# A nanobody against a HEPN domain: recognizing an aromatic helical surface

A surface that mixes aromatic rings with charged and polar groups poses a double problem. A binder must cover the rings closely enough to displace water, while supplying partners for any polar groups it buries along the way. The site considered here, on a HEPN domain-containing protein from the DPANN group of archaea, is of this kind, and it is formed almost entirely by helices.

Target sequence: MKIFEFNNLLNDEEVLQRRLKEYEEKNLFKKQNPERSEIQGHLAKADHNLRFIQDNLKLGYFDWCITGCYYAVYHCALSLLLHKGYSTKMHDATLCLLIKEYYTKGVTKEDLELINNFF

Starting nanobody (VHH) sequence: EVQLVESGGGLVQAGGSLRLSCAASGRSISDLDVGWFRQAPGKERTFVARIPLSGGTTYYADSVKGRFTISRDNAKNTVYLQMNSLKPEDTAIYYCAAKGIDPDGLLHLYWGQGTQVTVSS

Predicted structure:
């Protein structure tokens, strides 16, 4: 997501809600009951990709290490949203839902900027 | 499950040629980023050559540029390393490695068991 679009979503609740309504109408995310096994499954996948990074860094597979960082962050984000009862189909919907549910509630602007840079 | 089997190693005189094969099973090689590494006795495993997913540019270590060529044959599900103008310093165990992402977003690194290449003076 472009940085000025991202900043608008952080700073304007009405812009955020309008964007989320649009995404929901397009079926880019949905609400579901949380399942502990699904949440833990995504956390395990994040851990797997972190181990992949550690094991392969000394082999000089730097592009695959960056890919590993992306998928570790991705699975963590999905686990956080599943905890709130959401599943998503795209990065921008994932990011908007993280802003809605977690911004200023334990997740900082700097954390969300890091996630957006991977997306 | 994905398996890689190397073959084609052996003893060869300096200046000679060998062709190594890495046959994959359990997954199409066209969906994998494949490379060759080598390990000389008492040394760490080092990069030799890489062929990315279909349509990517091949990459080589400086020590083998112009002498080695990596290629793929999707019909045989096999990656090759053509090694020409071999030198005694090319003596090593050669390992095939493949990297892929499964549909769940899990990254995997697969290794073959290695094939010995010995280059005599």
């Amino acid at each position: 997501m472009k940085i000025f679009e991202f900043n608008n979503l952080l700073n304007d609740e009405e812009v955020l809600q309008r964007r989320l309504k649009e995404y929901e109408e397009k079926n880019l995310f949905k609400k579901q009951n949380p399942e502990r096994s699904e949440i833990q499954g995504h956390l395990a996948k994040a851990d797997h990709n972190l181990r992949f990074i550690q094991d392969n860094l000394k082999l000089g597979y730097f592009d695959w290490c960056i890919t590993g960082c992306y998928y570790a962050v991705y699975h963590c984000a999905l686990s956080l949203l599943l905890h709130k009862g959401y599943s998503t189909k795209m990065h921008d919907a994932t990011l908007c839902l993280l802003i809605k549910e977690y911004y200023t509630k334990g997740v900082t602007k700097e954390d969300l900027e890091l996630i957006n840079n991977f997306f | 499950e994905v398996q890689l089997v190397e073959s084609g190693g052996g003893l060869v005189q300096a200046g000679g040629s060998l062709r190594l094969s890495c046959a994959a099973s359990g997954r199409s090689i066209s969906d994998l980023d494949v490379g060759w590494f080598r390990q000389a006795p008492g040394k760490e495993r080092t990069f030799v050559a890489r062929i990315p997913l279909s349509g990517g540019t091949t990459y080589y270590a400086d020590s083998v540029k112009g002498r080695f060529t990596i290629s793929r044959d999707n019909a045989k599900n096999t990656v090759y390393l053509q090694m020409n103008s071999l030198k005694p310093e090319d003596t090593a165990i050669y390992y095939c490695a493949a990297k892929g992402i499964d549909p769940d977003g899990l990254l995997h690194l697969y290794w073959g068991q290695g094939t010995q290449v010995t280059v005599s003076s």

All structures and effects on binding described here were computed, not measured, and each outcome reflects how a structure prediction model judged the interface. Residues are numbered sequentially along each chain, not by an antibody numbering scheme.

In the starting complex, the nanobody's CDR3 loop lay across the target's Lys45, His48, Asn49, Phe52, Trp64 and Tyr71. CDR1 touched the target's Trp64, CDR2 reached its Asp63, and the framework rested against its Leu59 and Tyr61. Each round began from the best design so far and was compared with it.

## Round 1: Lys99 to Ile

The binder's Lys99, in CDR3, lay against the target's Tyr61 and Trp64. With isoleucine in its place, the nanobody was far more likely to bind, by the model, and the replacement was carried forward.

Ile99 kept those contacts and added the target's Phe52. Elsewhere, the binder's Leu53 met Trp64, while its Gly105 lost a backbone hydrogen bond to the target's His75. Burying a lysine without an acidic partner is costly, so a compact hydrocarbon probably suited this aromatic cluster better.

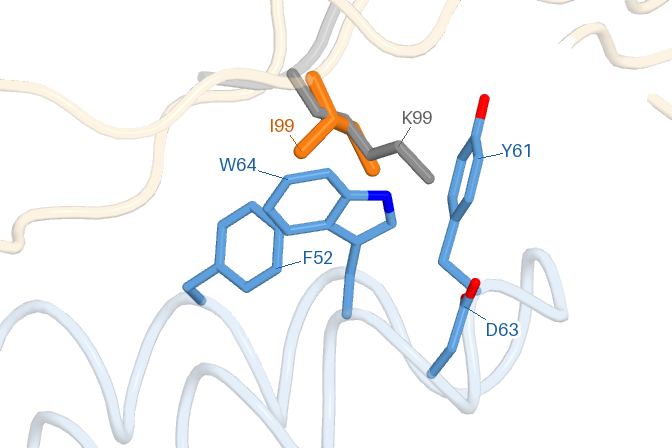
Lys99 to Ile beside the target's Phe52, Tyr61, Asp63 and Trp64, with the old side chain gray, the new one orange and target residues blue. Dashes in these pictures mark polar contacts in a single prediction; the text goes by what most predictions agree on, which may be fewer bonds.

## Round 2: Leu106 to Phe

Leu106, also in CDR3, touched the target's Lys45 and His48. The model rated the phenylalanine variant much less likely to bind, and leucine stayed.

Phe106 touched the same residues, but the binder's Asp104 lost its packing and salt bridge with Lys45, and its Leu107 drew away from the target's Gly68. The larger ring may have displaced its neighbors in the loop.

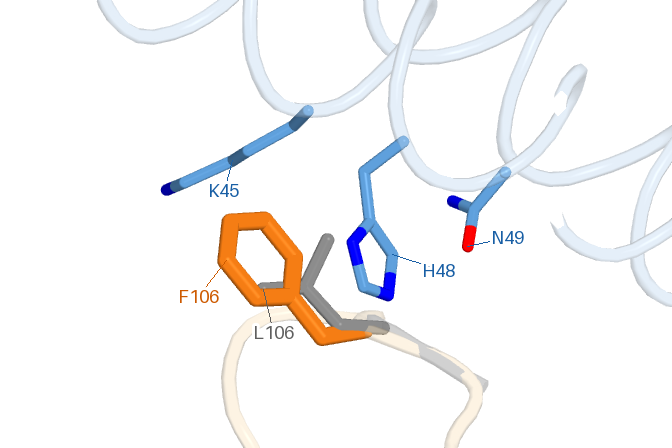
Leu106 to Phe, with the target's Lys45, His48 and Asn49.

## Round 3: Arg50 to Leu

In CDR2, Arg50 rested on the target's Tyr61 and formed a salt bridge with its Asp63. Replacing it with leucine made binding far less likely in the model's estimate, so arginine was kept.

Leu50 packed against Tyr61 and Trp64, and nearby contacts rearranged, with the binder's Phe37 moving from Tyr61 to Trp64. The salt bridge was gone. The added hydrophobic contact apparently could not compensate for leaving Asp63 without its positive partner.

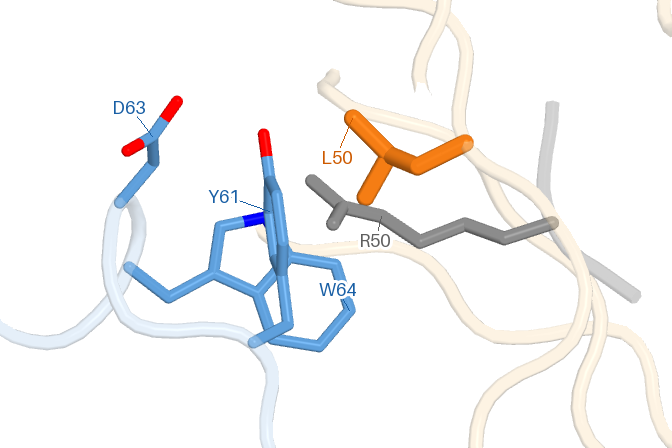
Arg50 to Leu, with the target's Tyr61, Asp63 and Trp64.

## Round 4: Asp33 to Lys and Arg50 to Tyr

Asp33, in CDR1, packed and hydrogen-bonded with the target's Trp64, though it sat near the like charge of Asp63. It became lysine, while the binder's Arg50, the partner of Asp63, became tyrosine. The pair was much less likely to bind, by the model, and was discarded.

No reliable bound arrangement emerged, so new contacts could not be assigned. Moving the positive charge to position 33 seemingly did not substitute for the original arrangement, but the effects of the two replacements could not be separated.

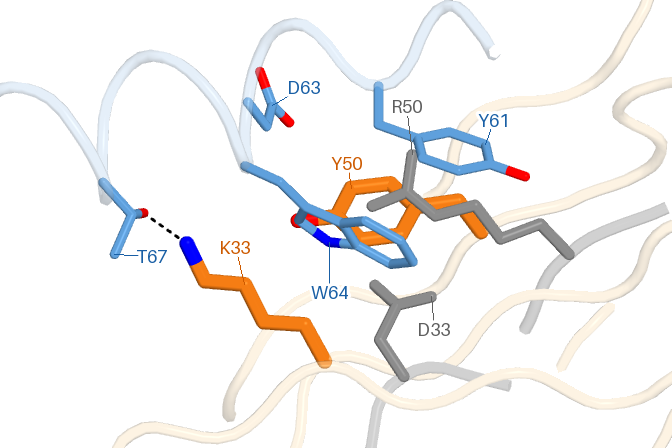
Asp33 to Lys and Arg50 to Tyr, with the target's Tyr61, Asp63, Trp64 and Thr67.

## Round 5: Leu107 to Val

The side chain of Leu107, in CDR3, nestled among the target's Phe52, Trp64, Thr67 and Gly68, while its backbone hydrogen-bonded to His48 and Asn49. With valine there, the predicted likelihood of binding fell sharply, and the replacement was dropped.

Val107 kept the backbone bonds and touched Phe52, Thr67 and Tyr71, but no longer reached Trp64 or Gly68. Other contacts shifted too, including the loss of that between the binder's Ile99 and the target's Tyr61. The shorter side chain probably underfilled the pocket.

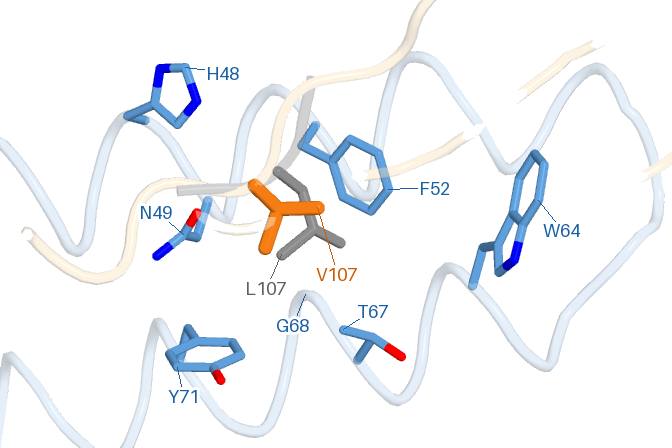
Leu107 to Val, with the target's His48, Asn49, Phe52, Trp64, Thr67, Gly68 and Tyr71.

## Round 6: Leu107 to Glu

The same binder leucine, seated against the target's Phe52 and Trp64, was next replaced with glutamate. This variant was less likely to bind, according to the model, and was set aside.

Glu107 preserved the backbone bonds and most of the packing, and added a hydrogen bond to the backbone of the target's Gly68. That bond probably did not repay the cost of stripping water from a carboxylate in a largely nonpolar pocket.

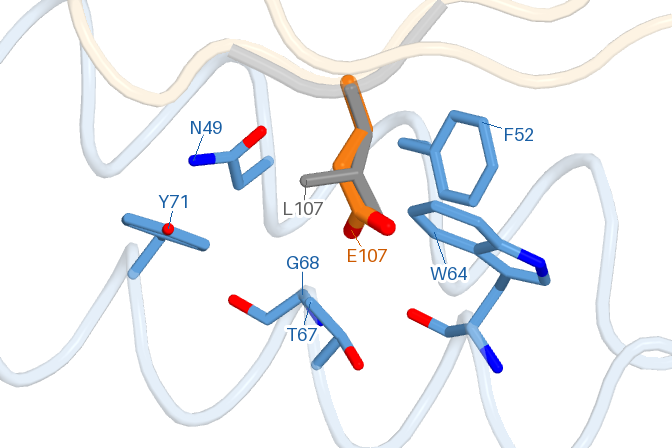
Leu107 to Glu, with the target's Asn49, Phe52, Trp64, Thr67, Gly68 and Tyr71.

## Round 7: Gly105 to Ile

Gly105, in CDR3, made a backbone hydrogen bond to the target's Asn49. Isoleucine left the nanobody about as likely to bind, by the model, and glycine was retained.

Ile105 kept that bond, formed another to the target's His75 and packed against Tyr71 and Tyr74. Meanwhile, the binder's Leu107 lost touch with Thr67 and Gly68. There was room for a side chain, but its gains may have been offset by looser seating of Leu107.

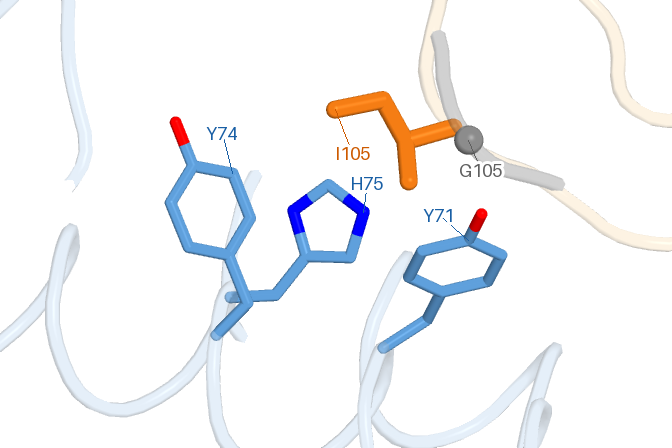
Gly105 to Ile, with the target's Tyr71, Tyr74 and His75.

## Round 8: Leu53 to Gly and Asp104 to Glu

Leu53, in CDR2, touched the target's Trp64. Asp104, in CDR3, packed and formed a salt bridge with the target's Lys45, and its backbone bonded to His75. Changing them to glycine and glutamate, respectively, made little difference to the modelled likelihood of binding, and neither was adopted.

Gly53 had no lasting contact with the target, while Glu104 reproduced the aspartate's interactions. Unless opposing effects cancelled, the Leu53 contact mattered little and either acid could serve at position 104.

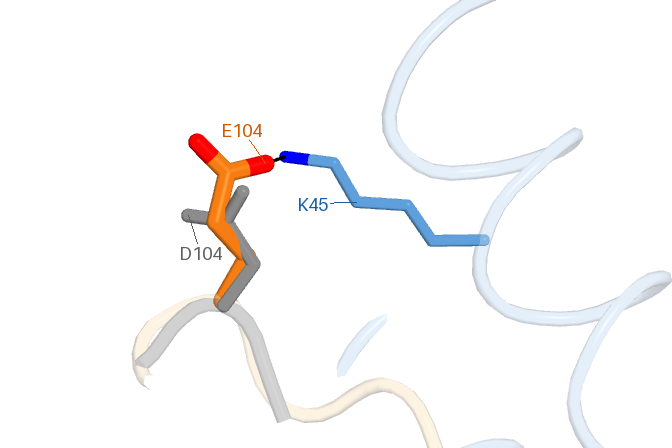
Asp104 to Glu, with the target's Lys45.

## Round 9: Leu107 to Tyr

Tyrosine was placed at binder position 107, where leucine fitted between the target's Phe52, Trp64, Thr67 and Gly68. The model judged the result far less likely to bind, and leucine remained.

The complex could not be placed with confidence. A plausible explanation is that the long, rigid phenol side chain exceeded the available space.

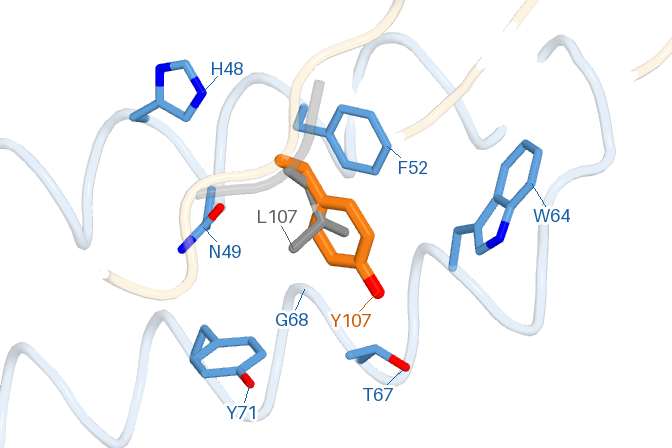
Leu107 to Tyr, with the target's His48, Asn49, Phe52, Trp64, Thr67, Gly68 and Tyr71.

## Round 10: Ile99 to Ser and Leu106 to Thr

The binder's Ile99 touched the target's Phe52, Tyr61 and Trp64, and its Leu106 touched Lys45 and His48. With serine and threonine at these respective positions, binding was predicted to be less likely, and both were rejected.

Ser99 lost Tyr61 and Thr106 lost Lys45. Smaller, more polar side chains probably covered the target less well, despite a restored bond from the binder's Gly105 to His75 and new packing of its Leu109 on Phe52. Neither replacement could be blamed individually.

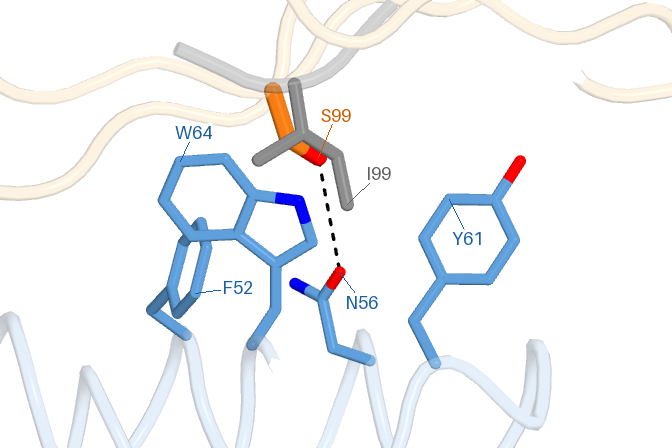
Ile99 to Ser, with the target's Phe52, Asn56, Tyr61 and Trp64.

## Round 11: Leu107 to Ile

The binder's Leu107, with its contacts to the target's Phe52, Trp64, Thr67 and Gly68, was exchanged for its isomer. By the model, the isoleucine variant was less likely to bind, and it was not kept.

Ile107 retained everything but the Gly68 contact, so the contacts explained little. Since volume and hydrophobicity were essentially unchanged, branching closer to the backbone may have fitted the pocket less well.

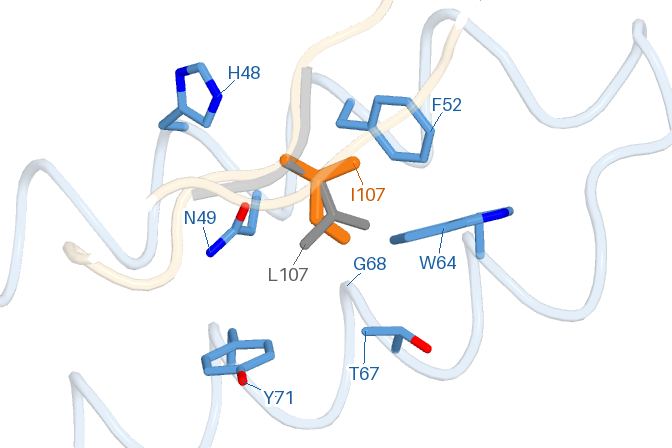
Leu107 to Ile, with the target's His48, Asn49, Phe52, Trp64, Thr67, Gly68 and Tyr71.

## Round 12: Ile101 to Leu and Leu109 to Lys

In CDR3, Ile101 lay against the target's Tyr71, while Leu109 only grazed Phe52, Asn56, Leu59 and Tyr61. They became leucine and lysine, respectively. This nanobody was more likely to bind, by the model, and became the best design so far.

Leu101 still touched Tyr71, and Lys109 packed against Asn56 and hydrogen-bonded to it. The binder's Leu107 gave up its Gly68 contact. Exchanging a loosely engaged hydrocarbon for a hydrogen-bond donor may have helped, although the gain could be credited only to the pair.

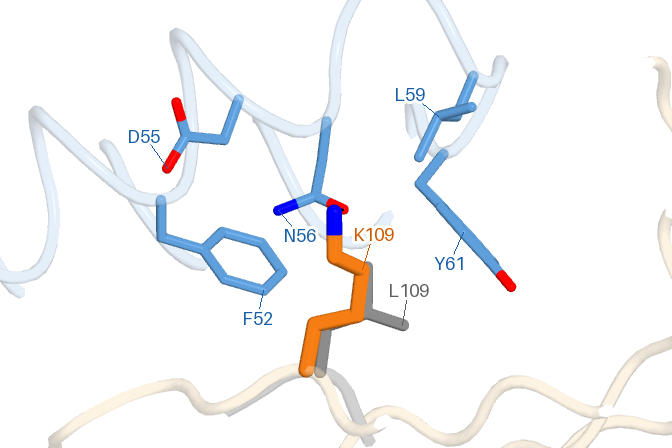
Leu109 to Lys, with the target's Phe52, Asp55, Asn56, Leu59 and Tyr61.

## Round 13: Leu107 to Pro

The binder's Leu107 now packed against the target's Phe52, Trp64 and Thr67, with its backbone still bonded to His48 and Asn49. Proline lowered the predicted likelihood of binding and was not retained.

Pro107 touched Asn49, Phe52 and Trp64, but lost Thr67 and the hydrogen bond to Asn49, while the binder's Leu101 gained contact with Trp64. Proline has a short reach and no backbone amide hydrogen to donate, and both features may have counted against it here.

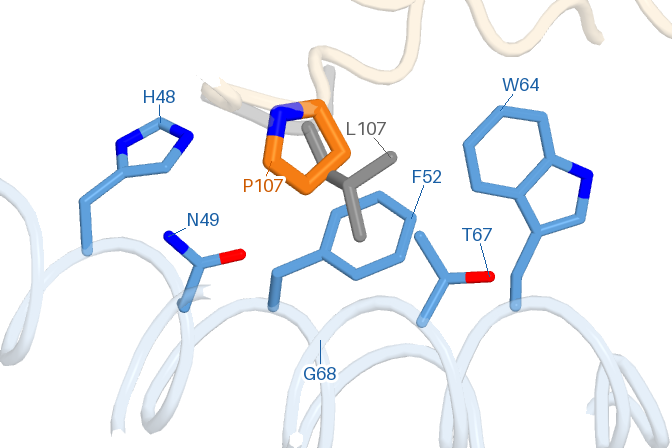
Leu107 to Pro, with the target's His48, Asn49, Phe52, Trp64, Thr67 and Gly68.

## Round 14: Pro52 to Leu

The binder's Pro52, in CDR2, had no persistent contact with the target. The leucine variant was neither clearly more nor less likely to bind in the model, so proline stayed.

Leu52 merely brushed the target's Asp63, probably too lightly to matter.

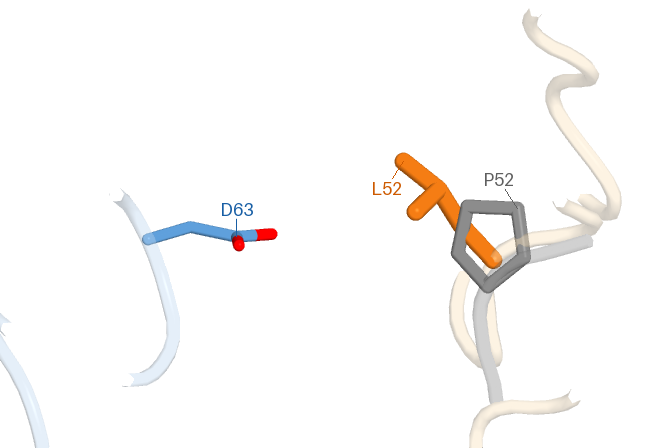
Pro52 to Leu, with the target's Asp63.

## Round 15: Leu32 to Tyr

Leu32, in CDR1, likewise had no regular contact with the target. With tyrosine there, the nanobody was less likely to bind, by the model, and the replacement was dropped.

Tyr32 did not engage the target either, and the binder's Leu53 lost its contact with the target's Trp64. An indirect effect on loop shape was possible, but the contacts gave no clear explanation.

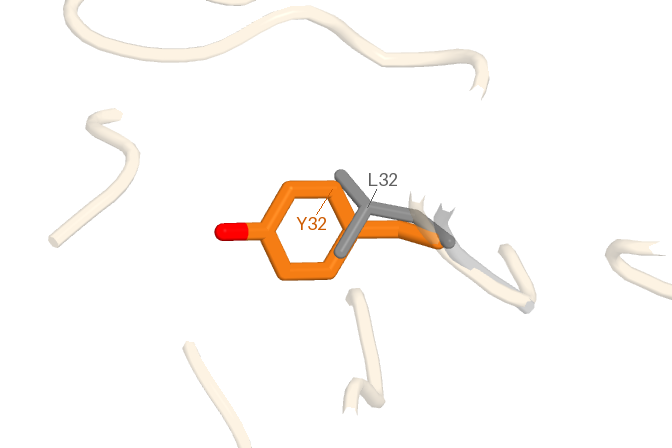
Leu32 to Tyr, with no target residue close enough to be drawn.

## Round 16: Leu32 to Tyr and Leu107 to Pro

Tyrosine at the binder's noncontacting position 32 was combined with proline in place of Leu107, which touched the target's Phe52, Trp64 and Thr67. The model found this variant about as likely to bind as the best design so far, and it was not adopted.

Pro107 made the same contacts as in round 13. The binder's Leu101 reached the target's Trp64 and its His108 met His48, while Leu53 left Trp64 and the backbone bonds of Asp104 and Gly105 were lost. These shifts did not explain why two individually unfavorable replacements were neutral together, a caution against simply adding up predicted effects.

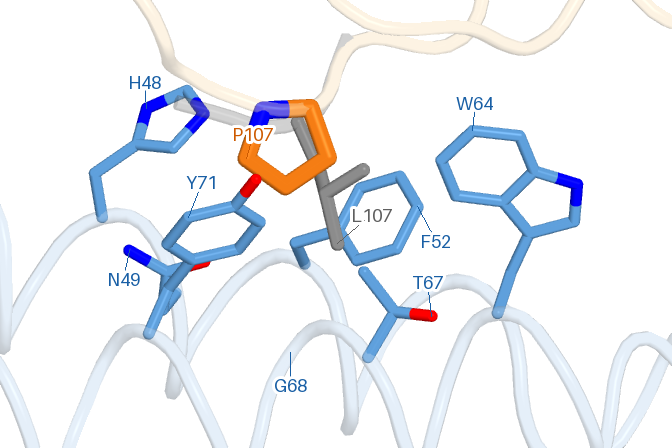
Leu107 to Pro, with the target's His48, Asn49, Phe52, Trp64, Thr67, Gly68 and Tyr71.

## The resulting nanobody

The best design overall came from round 12 and carried Lys99 to Ile, Ile101 to Leu and Leu109 to Lys. By the model, it was far more likely to bind than the starting nanobody, although its interface was predicted with only moderate confidence.

Final sequence: EVQLVESGGGLVQAGGSLRLSCAASGRSISDLDVGWFRQAPGKERTFVARIPLSGGTTYYADSVKGRFTISRDNAKNTVYLQMNSLKPEDTAIYYCAAIGLDPDGLLHKYWGQGTQVTVSS

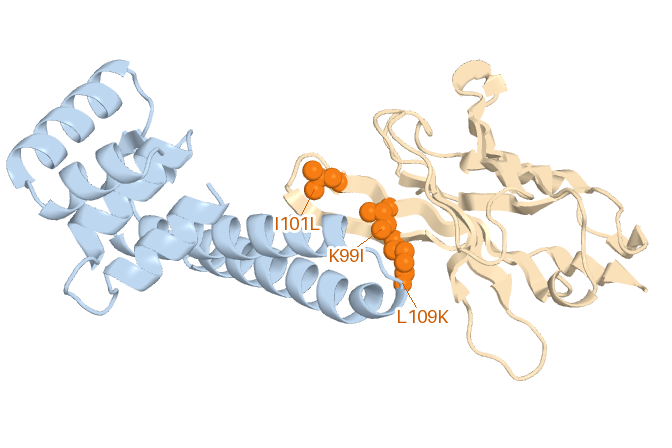
The whole final complex, with the target pale blue, the binder pale orange and side chains that differ from the start shown as orange spheres.

## What this target wants from a binder

The predictions favored well-fitted aliphatic side chains against the target's aromatic core. At binder position 99, isoleucine spanned Phe52, Tyr61 and Trp64. At position 107, leucine sat against Phe52, Trp64 and Thr67 while its backbone bonded to His48 and Asn49, and every single replacement tried there was less favorable. Leucine was also preferred at position 106, beside the target's Lys45 and His48.

Around this core, the predictions favored polar complementarity, most clearly the binder's Arg50 opposite the target's Asp63. Lys109 beside the target's Asn56 and Leu101 on its Tyr71 were supported as a pair. Binder positions 52 and 105 tolerated the replacements tried, as did 53 and 104 together.

The features to avoid, by the model, were an unpaired charge among the rings at binder positions 99 or 107, aromatic bulk at 106 or 107, a short or β-branched side chain at 107, and loss of the arginine at 50.